# Fitting a minibinder to acireductone dioxygenase

How does a small protein grip a surface where oily rings sit among charged and polar groups? Covering the rings can pay, but stripping water from their polar neighbours is costly unless the binder supplies new partners. That is the problem at this site on a eukaryotic acireductone dioxygenase, an enzyme of methionine salvage.

The target sequence: MKAYWFDNLPGDQRLPHDSGRPVDPEYLAALGVTHYYLPDDLESVDKIAAERSYKNRDQIEISPTLLPGYEEKVKNFFHEHLHEDEEIRYILGGGGYFDVRGKEDDWVRIRLEKGDLMIMPAGIYHRFTTDDQNYTKALRLFKEDPKWTPLKRGEETDANPFRKDYLSTQTPQAA

The starting minibinder, 77 residues long: GNPEDVKTYEELVAYLEEEFGPSVVVDLIYDTRDAEEGYEALYADLREKGVSEEQARRLAQLYKDNYDEIVRVQNPG

Co-folded model of the target and the binder:
């Protein structure tokens, strides 16, 4: 996994958009983002799933040949949103980007590739895209009764109880 | 396509994308807050397109019954 500040430059969302400013693992952890590197290690993934009470799973595979309308759909994946549940992804093949809002509402870009397991908290604003290789295969994990609906960022989500709970866990960098 | 031929949620997504454009299902998910709002919005859109009341209700119900799976497929993260 590689994390850096998004460069905020125009261009295809699937490009690296690397500002050259890295984001360290402690900053991601402070945002509530958990990461493991578990190459070819589904046993450890299963152990984490059990510890966190994940009851269900599926696989998703995204490519131009497997997803009709891919070019338009990949743009649609990039809408900023939150979920009322945590989001868990284990990359089985290819790669992609998850962008998360940092403490000053700035974009952190997280590059995931095969063997990366990431957990994002409920209420974090984020977006997803494939990279310029146009291929992502992921194992997705769910709790027994997940609330998966993406809720578009706006006035309603700013007042959302899960958003408010998330923000209550966030401390200013400058006391 | 023909609404009477739609039997599965995969066929529903394909039908909607053909009739309304490739973004329609993702737009429906983001413009509504749950399966019930999705039903209501989809029913109205199908009726405006001239789909019969019976088929519009059946297709909107197919969406609502499969809402979680449709969301999971259309929003990978």
């Amino acid at each position: 996994m590689k994390a850096y500040w998004f460069d905020n430059l125009p261009g295809d969302q699937r490009l690296p958009h690397d500002s050259g400013r890295p984001v360290d693992p402690e900053y991601l952890a402070a945002l509530g983002v958990t990461h493991y590197y578990l190459p070819d290690d589904l046993e450890s993934v299963d152990k984490i799933a059990a510890e966190r009470s994940y009851k269900n799973r599926d696989q998703i595979e995204i490519s131009p040949t497997l997803l009709p309308g891919y070019e338009e759909k990949v743009k649609n994946f990039f809408h900023e949103h939150l979920h009322e549940d945590e989001e868990i992804r284990y990359i089985l093949g290819g790669g992609g980007y998850f962008d998360v809002r940092g403490k000053e509402d700035d974009w952190v870009r997280i590059r995931l590739e095969k063997g990366d397991l990431m957990i994002m908290p409920a209420g974090i604003y984020h977006r997803f895209t494939t990279d310029d290789q146009n291929y992502t295969k992921a194992l997705r994990l769910f709790k027994e009764d997940p609330k998966w609906t993406p809720l578009k960022r706006g006035e309603e989500t700013d007042a959302n109880p899960f958003r408010k709970d998330y923000l209550s866990t966030q401390t200013p960098q400058a006391a | 396509g023909n609404p009477e031929d739609v039997k599965t949620y995969e066929e529903l997504v394909a039908y909607l994308e053909e009739e309304f454009g490739p973004s329609v299902v993702v737009d429906l998910i983001y413009d509504t807050r749950d399966a019930e709002e999705g039903y209501e919005a989809l029913y109205a859109d199908l009726r405006e397109k001239g789909v019969s009341e019976e088929q519009a209700r059946r297709l909107a119900q197919l969406y609502k019954d499969n809402y979680d799976e449709i969301v999971r497929v259309q929003n990978p993260g």

Each step mutates the best design so far. All structures and outcomes here come from computation, not from measurement.

## Step 1: Ser23Asn

The binder with Ser23Asn is predicted to bind about as avidly as the starting design. Ser23, in binder helix 2, only brushes the target's Glu72 and Asn76. The longer asparagine hydrogen-bonds to Asn76, but perhaps merely replaces a bond to water. Serine stays.

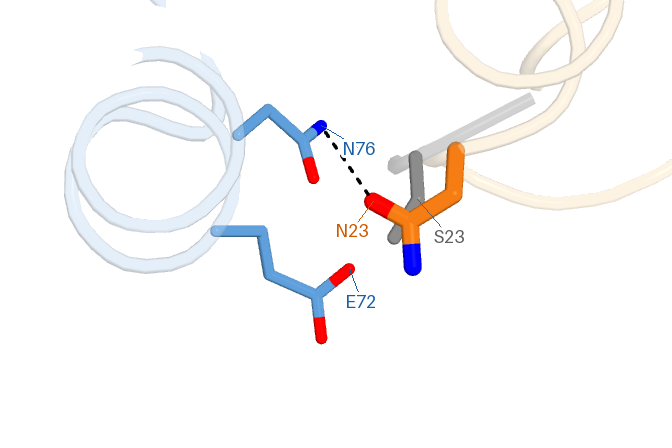
Ser23Asn, with the old side chain in gray, the new one in orange, and target residues Glu72 and Asn76 in blue. Only one of the repeated predictions is pictured each time, with dashes for its possible hydrogen bonds; the text counts only contacts that most of the models share.

## Step 2: Ile29Tyr and Arg72Val

Introducing Ile29Tyr and Arg72Val is expected to lower binding. In helix 2, Tyr29 keeps isoleucine's contact with target Pro150 and adds hydrogen bonds there and at Lys152. In helix 4, Val72 still touches target Trp148 but loses Phe142, while binder Tyr30 slips off target His81 and Pro150. The lost packing may outweigh the new bonds, though neither mutation can be blamed alone. Both are dropped.

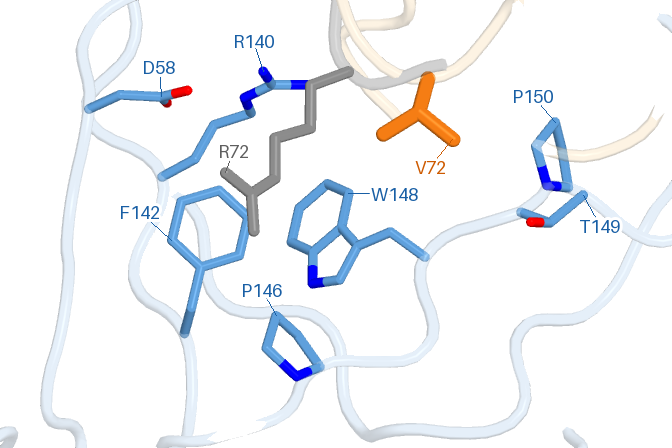
Arg72Val, with target residues including Arg140, Phe142 and Trp148.

## Step 3: Glu17Arg and Tyr30Leu

The form with Glu17Arg and Tyr30Leu performs far worse in the predictions than the best design so far. It cannot be placed reliably on the target, so only the old contacts offer clues. Glu17, in helix 1, pairs with target Lys73, which arginine would tend to repel. Tyr30, in helix 2, lies against target His79, His81, Pro150 and Lys152, a patch leucine may cover poorly. Neither mutation is kept.

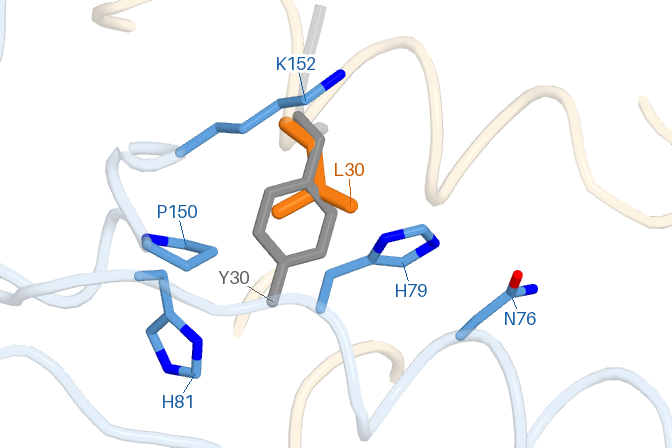
Tyr30Leu, with target Asn76, His79, His81, Pro150 and Lys152.

## Step 4: Val26Phe

Val26Phe is likely beneficial for binding, according to the modelling. Valine at this helix 2 position rests on target Asn76, whereas phenylalanine also reaches His79. Nearby, binder Ser23 gains a hydrogen bond to Asn76. The broad ring plausibly covers surface that valine leaves open, and Phe26 is carried forward.

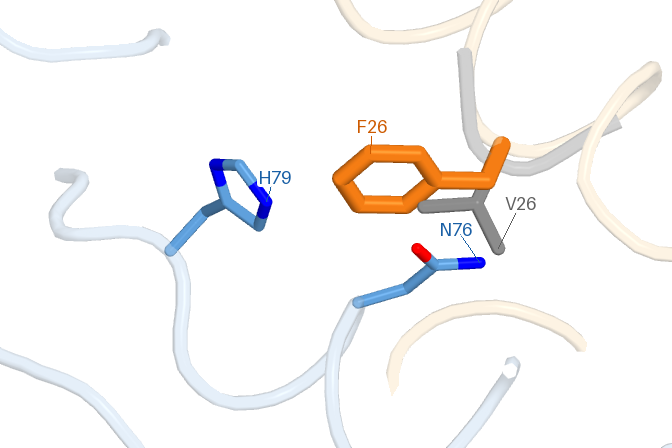
Val26Phe beside target Asn76 and His79.

## Step 5: Phe26Asp and Gly77Gln

Judged against the best design so far, Phe26Asp with Gly77Gln confers diminished predicted binding. Asp26 trades the contact with target His79 for a salt bridge to Lys73. Gly77, the binder's last residue, bonds through its backbone to target His81 and His126. Glutamine adds packing against target Phe77, His81 and Phe128 but loses the His126 bond. Either the missing ring or the rearranged tail could be responsible, and both mutations are discarded.

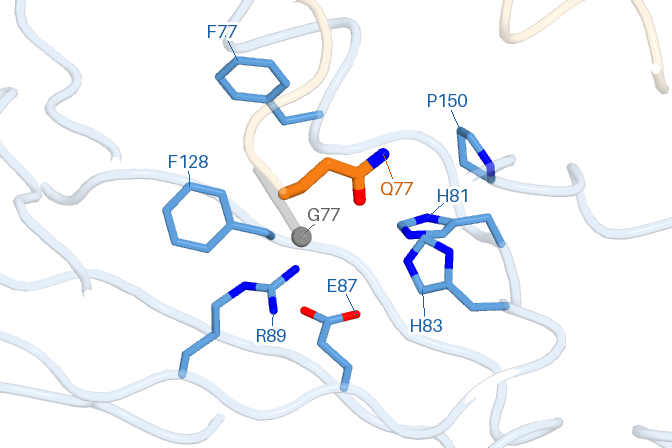
Gly77Gln among target residues including Phe77, His81, Arg89 and Phe128.

## Step 6: Val71Tyr

The binder with Val71Tyr is expected to bind less avidly than the best design so far. Val71, in helix 4, sits against target Trp148. Tyrosine bonds to that residue's backbone and spreads onto Thr149 and Pro150. However, binder Tyr67 loses its hydrogen bond to target Thr149, and binder Arg33 its salt bridge to target Glu156. The larger side chain seems to gain contacts at other residues' expense, so valine remains.

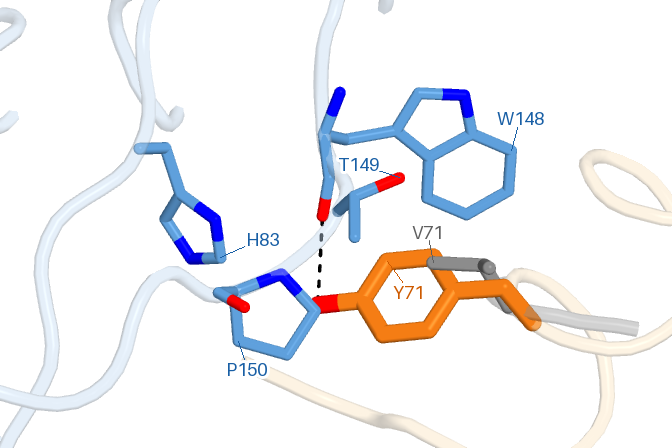
Val71Tyr, with target His83, Trp148, Thr149 and Pro150.

## Step 7: Asp31Ala

Introducing Asp31Ala leaves computed binding essentially intact. Asp31, in helix 2, forms a salt bridge with target Lys152, while alanine makes no lasting contact. The bridge apparently adds little, as often happens when water can solvate both charges. With no clear gain, Asp31 stays.

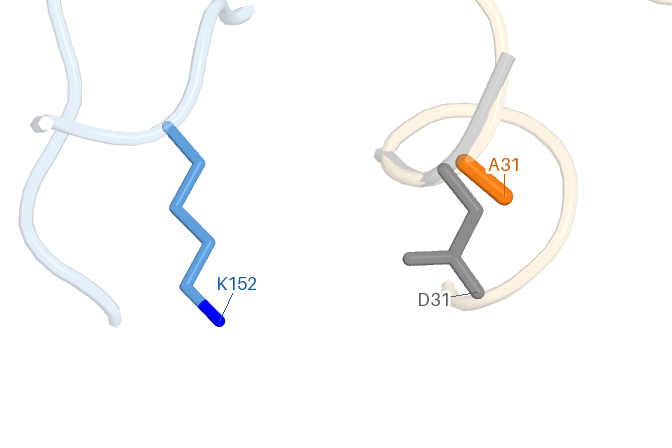
Asp31Ala beside target Lys152.

## Step 8: Arg33Asn

Against the target, the Arg33Asn form is predicted to perform on a par with the best design so far. Arg33, in a binder loop, touches target Leu151 and forms a salt bridge with Glu156. Asparagine offers just a hydrogen bond to Glu156, which may be an adequate substitute. Arginine is retained.

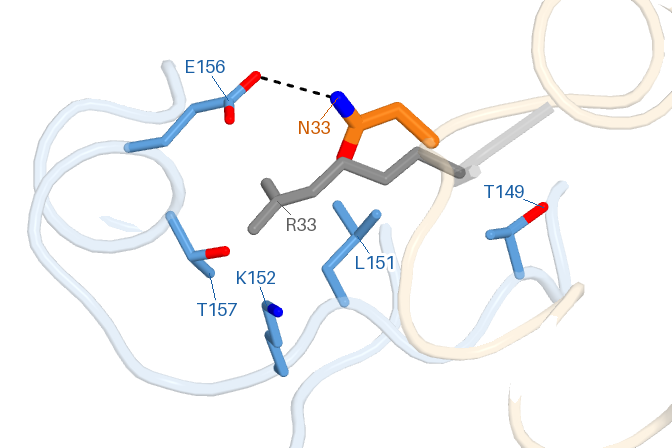
Arg33Asn, with target residues including Leu151 and Glu156.

## Step 9: Asn75Ile

Relative to the best design so far, Asn75Ile is modelled as beneficial for binding. At this position in the binder's tail, both residues lean on target Pro150 and make backbone hydrogen bonds to Arg140 and Trp148. Elsewhere, binder Gly77 gains a backbone bond to target His83, while binder Tyr30 loses some packing.

The contacts alone do not settle the reason. A nonpolar, branched side chain may suit the proline ring better or steady the tail. Ile75 joins Phe26 in the design.

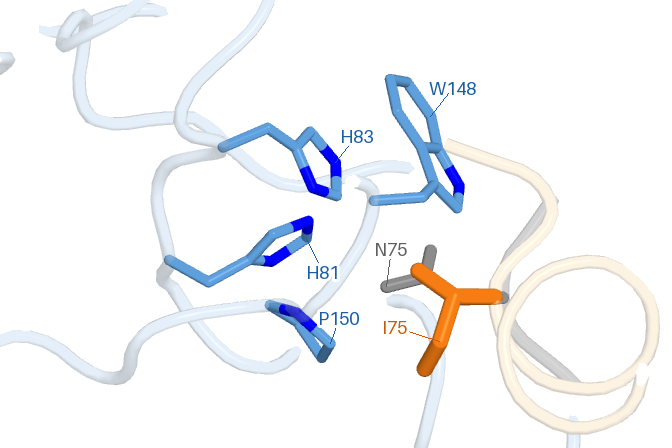
Asn75Ile, with target His81, His83, Trp148 and Pro150.

## Step 10: Asp31Pro

Judged against the best design so far, Asp31Pro confers no appreciable change in predicted binding. Like alanine, proline gives up the salt bridge to target Lys152 and finds no stable partner. This strengthens the inference that the bridge is dispensable. Asp31 again stays.

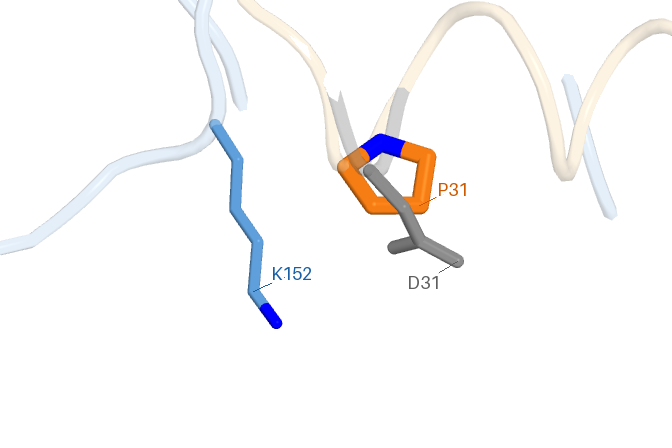
Asp31Pro beside target Lys152.

## Step 11: Gly77Leu

The binder with Gly77Leu is predicted to bind less avidly than the best design so far. The terminal glycine's backbone bonds to target His81, His83 and His126. Leucine abandons these and settles among target residues including Ile60, Phe98 and Phe128, while binder Pro76 loses its hold on target Arg89 and Phe128. Extra hydrophobic contact apparently cannot repay the disrupted backbone bonding, so glycine is kept.

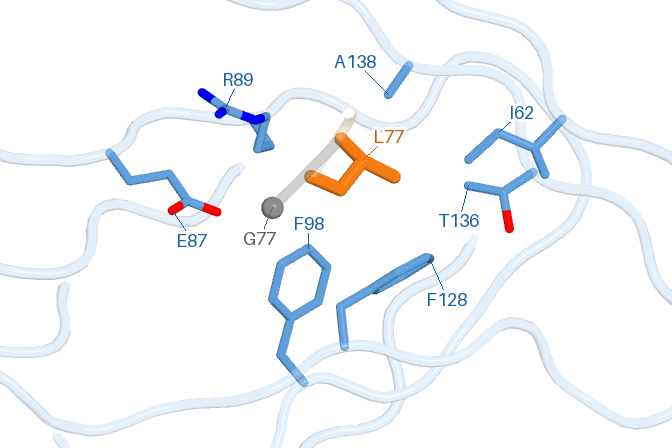
Gly77Leu among target residues including Arg89, Phe98, Phe128 and Ala138.

## Step 12: Ser23Lys and Val71Leu

Introducing Ser23Lys and Val71Leu lowers computed binding. Ser23 by now hydrogen-bonds to target Glu72 and Asn76, which lysine only grazes. Leu71 keeps valine's contact with target Trp148 and adds Thr149. The lost serine bonds are a plausible cause, but so is extra bulk at binder position 71. Neither mutation goes forward.

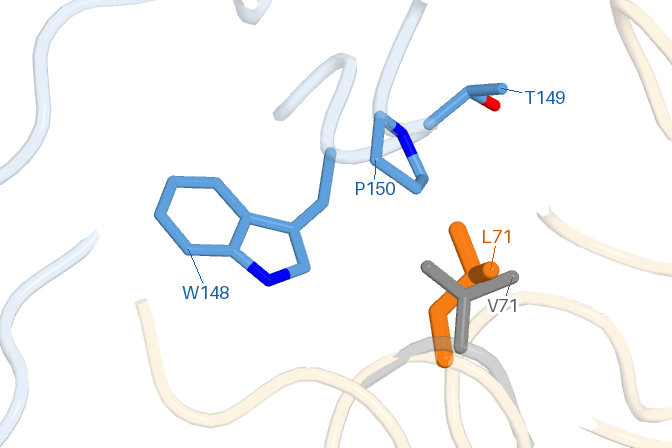
Val71Leu, with target Trp148, Thr149 and Pro150.

## Step 13: Phe26Asp and Arg33Glu

The form with Phe26Asp and Arg33Glu is expected to perform worse than the best design so far. Asp26 again exchanges packing on target His79 for a salt bridge to Lys73. Glu33 puts a negative charge near target Glu156, turning arginine's attraction into repulsion. Both changes could contribute, and both are dropped.

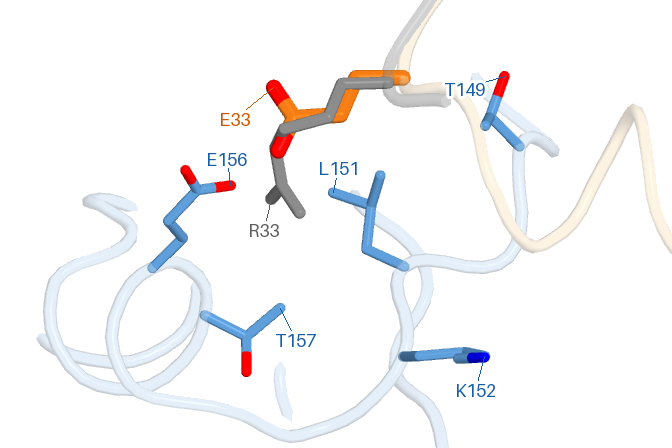
Arg33Glu, with target residues including Leu151, Glu156 and Thr157.

## Step 14: Glu17Trp and Tyr30Asp

Together, Glu17Trp and Tyr30Asp are predicted to be severely detrimental to binding. Trp17 lies against target Pro68, Gly69 and Lys73 but cannot make glutamate's salt bridge. Asp30 pairs with target Lys152 but loses tyrosine's contact with His79 and its bond to the Glu80 backbone. Step 3 alters the same binder positions, so at least one probably matters greatly, though neither step shows which. The pair is discarded.

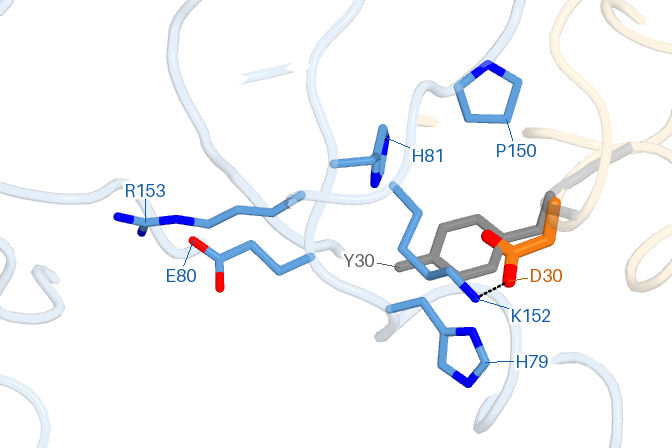
Tyr30Asp, with target residues including His79, Glu80 and Lys152.

## Step 15: Tyr30Phe and Val73Thr

Judged against the best design so far, Tyr30Phe with Val73Thr confers improved predicted binding. Phe30 gives up the hydrogen bond to the target's Glu80 backbone, but touches His81 and Pro150 as well as His79 and Lys152. In helix 4, Val73 only skims target Arg140, and threonine has no persistent contact. A better-seated ring is the tempting explanation, but the mutations are not tested separately. Both are kept.

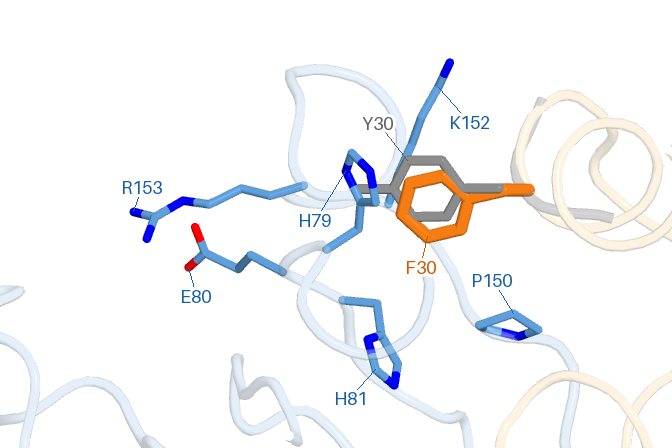
Tyr30Phe, with target residues including His79, His81, Pro150 and Lys152.

## The resulting design

The best design overall carries Val26Phe, Tyr30Phe, Val73Thr and Asn75Ile. It is predicted to bind far better than the starting design, and its interface is modelled with confidence.

Its sequence: GNPEDVKTYEELVAYLEEEFGPSVVFDLIFDTRDAEEGYEALYADLREKGVSEEQARRLAQLYKDNYDEIVRTQIPG

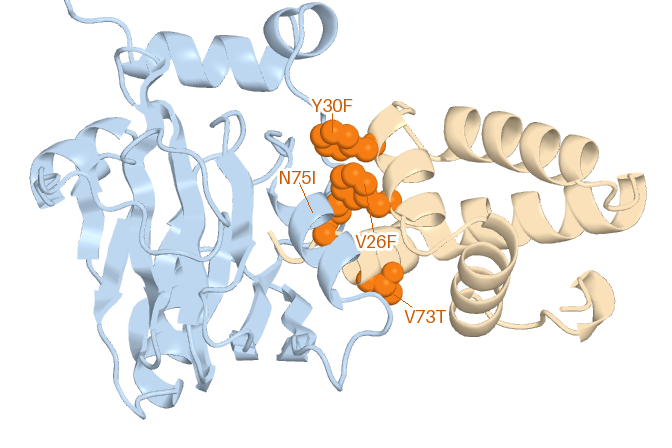
The final complex, with the target in pale blue, the binder in pale orange, and side chains that differ from the start as orange spheres.

## What this target wants

The predictions favor aromatic rings on binder helix 2. Phe26 covers target Asn76 and His79, while Phe30 spans His79, His81, Pro150 and Lys152. The evidence is direct for position 26, but comes only from paired mutations for position 30.

In the binder's tail, they favor nonpolar Ile75 against target Pro150 and a glycine at position 77, whose backbone can reach the target's histidines. Between them, Pro76, which is never varied, nestles against target Ile62, Phe77 and Phe128. On helix 4, compact Val71 suits target Trp148.

Among the binder's polar residues, Glu17 opposite target Lys73 and Ser23 beside target Glu72 and Asn76 look worth keeping, although the losses there also come from paired mutations. Position 31 tolerates alanine or proline, and position 33 accepts arginine or asparagine.

The predictions argue against bulk at binder positions 71 and 77 and, less directly, against acidic residues at 26, 30 and 33. At this site, they tend to favor added packing only when the surrounding hydrogen bonds survive.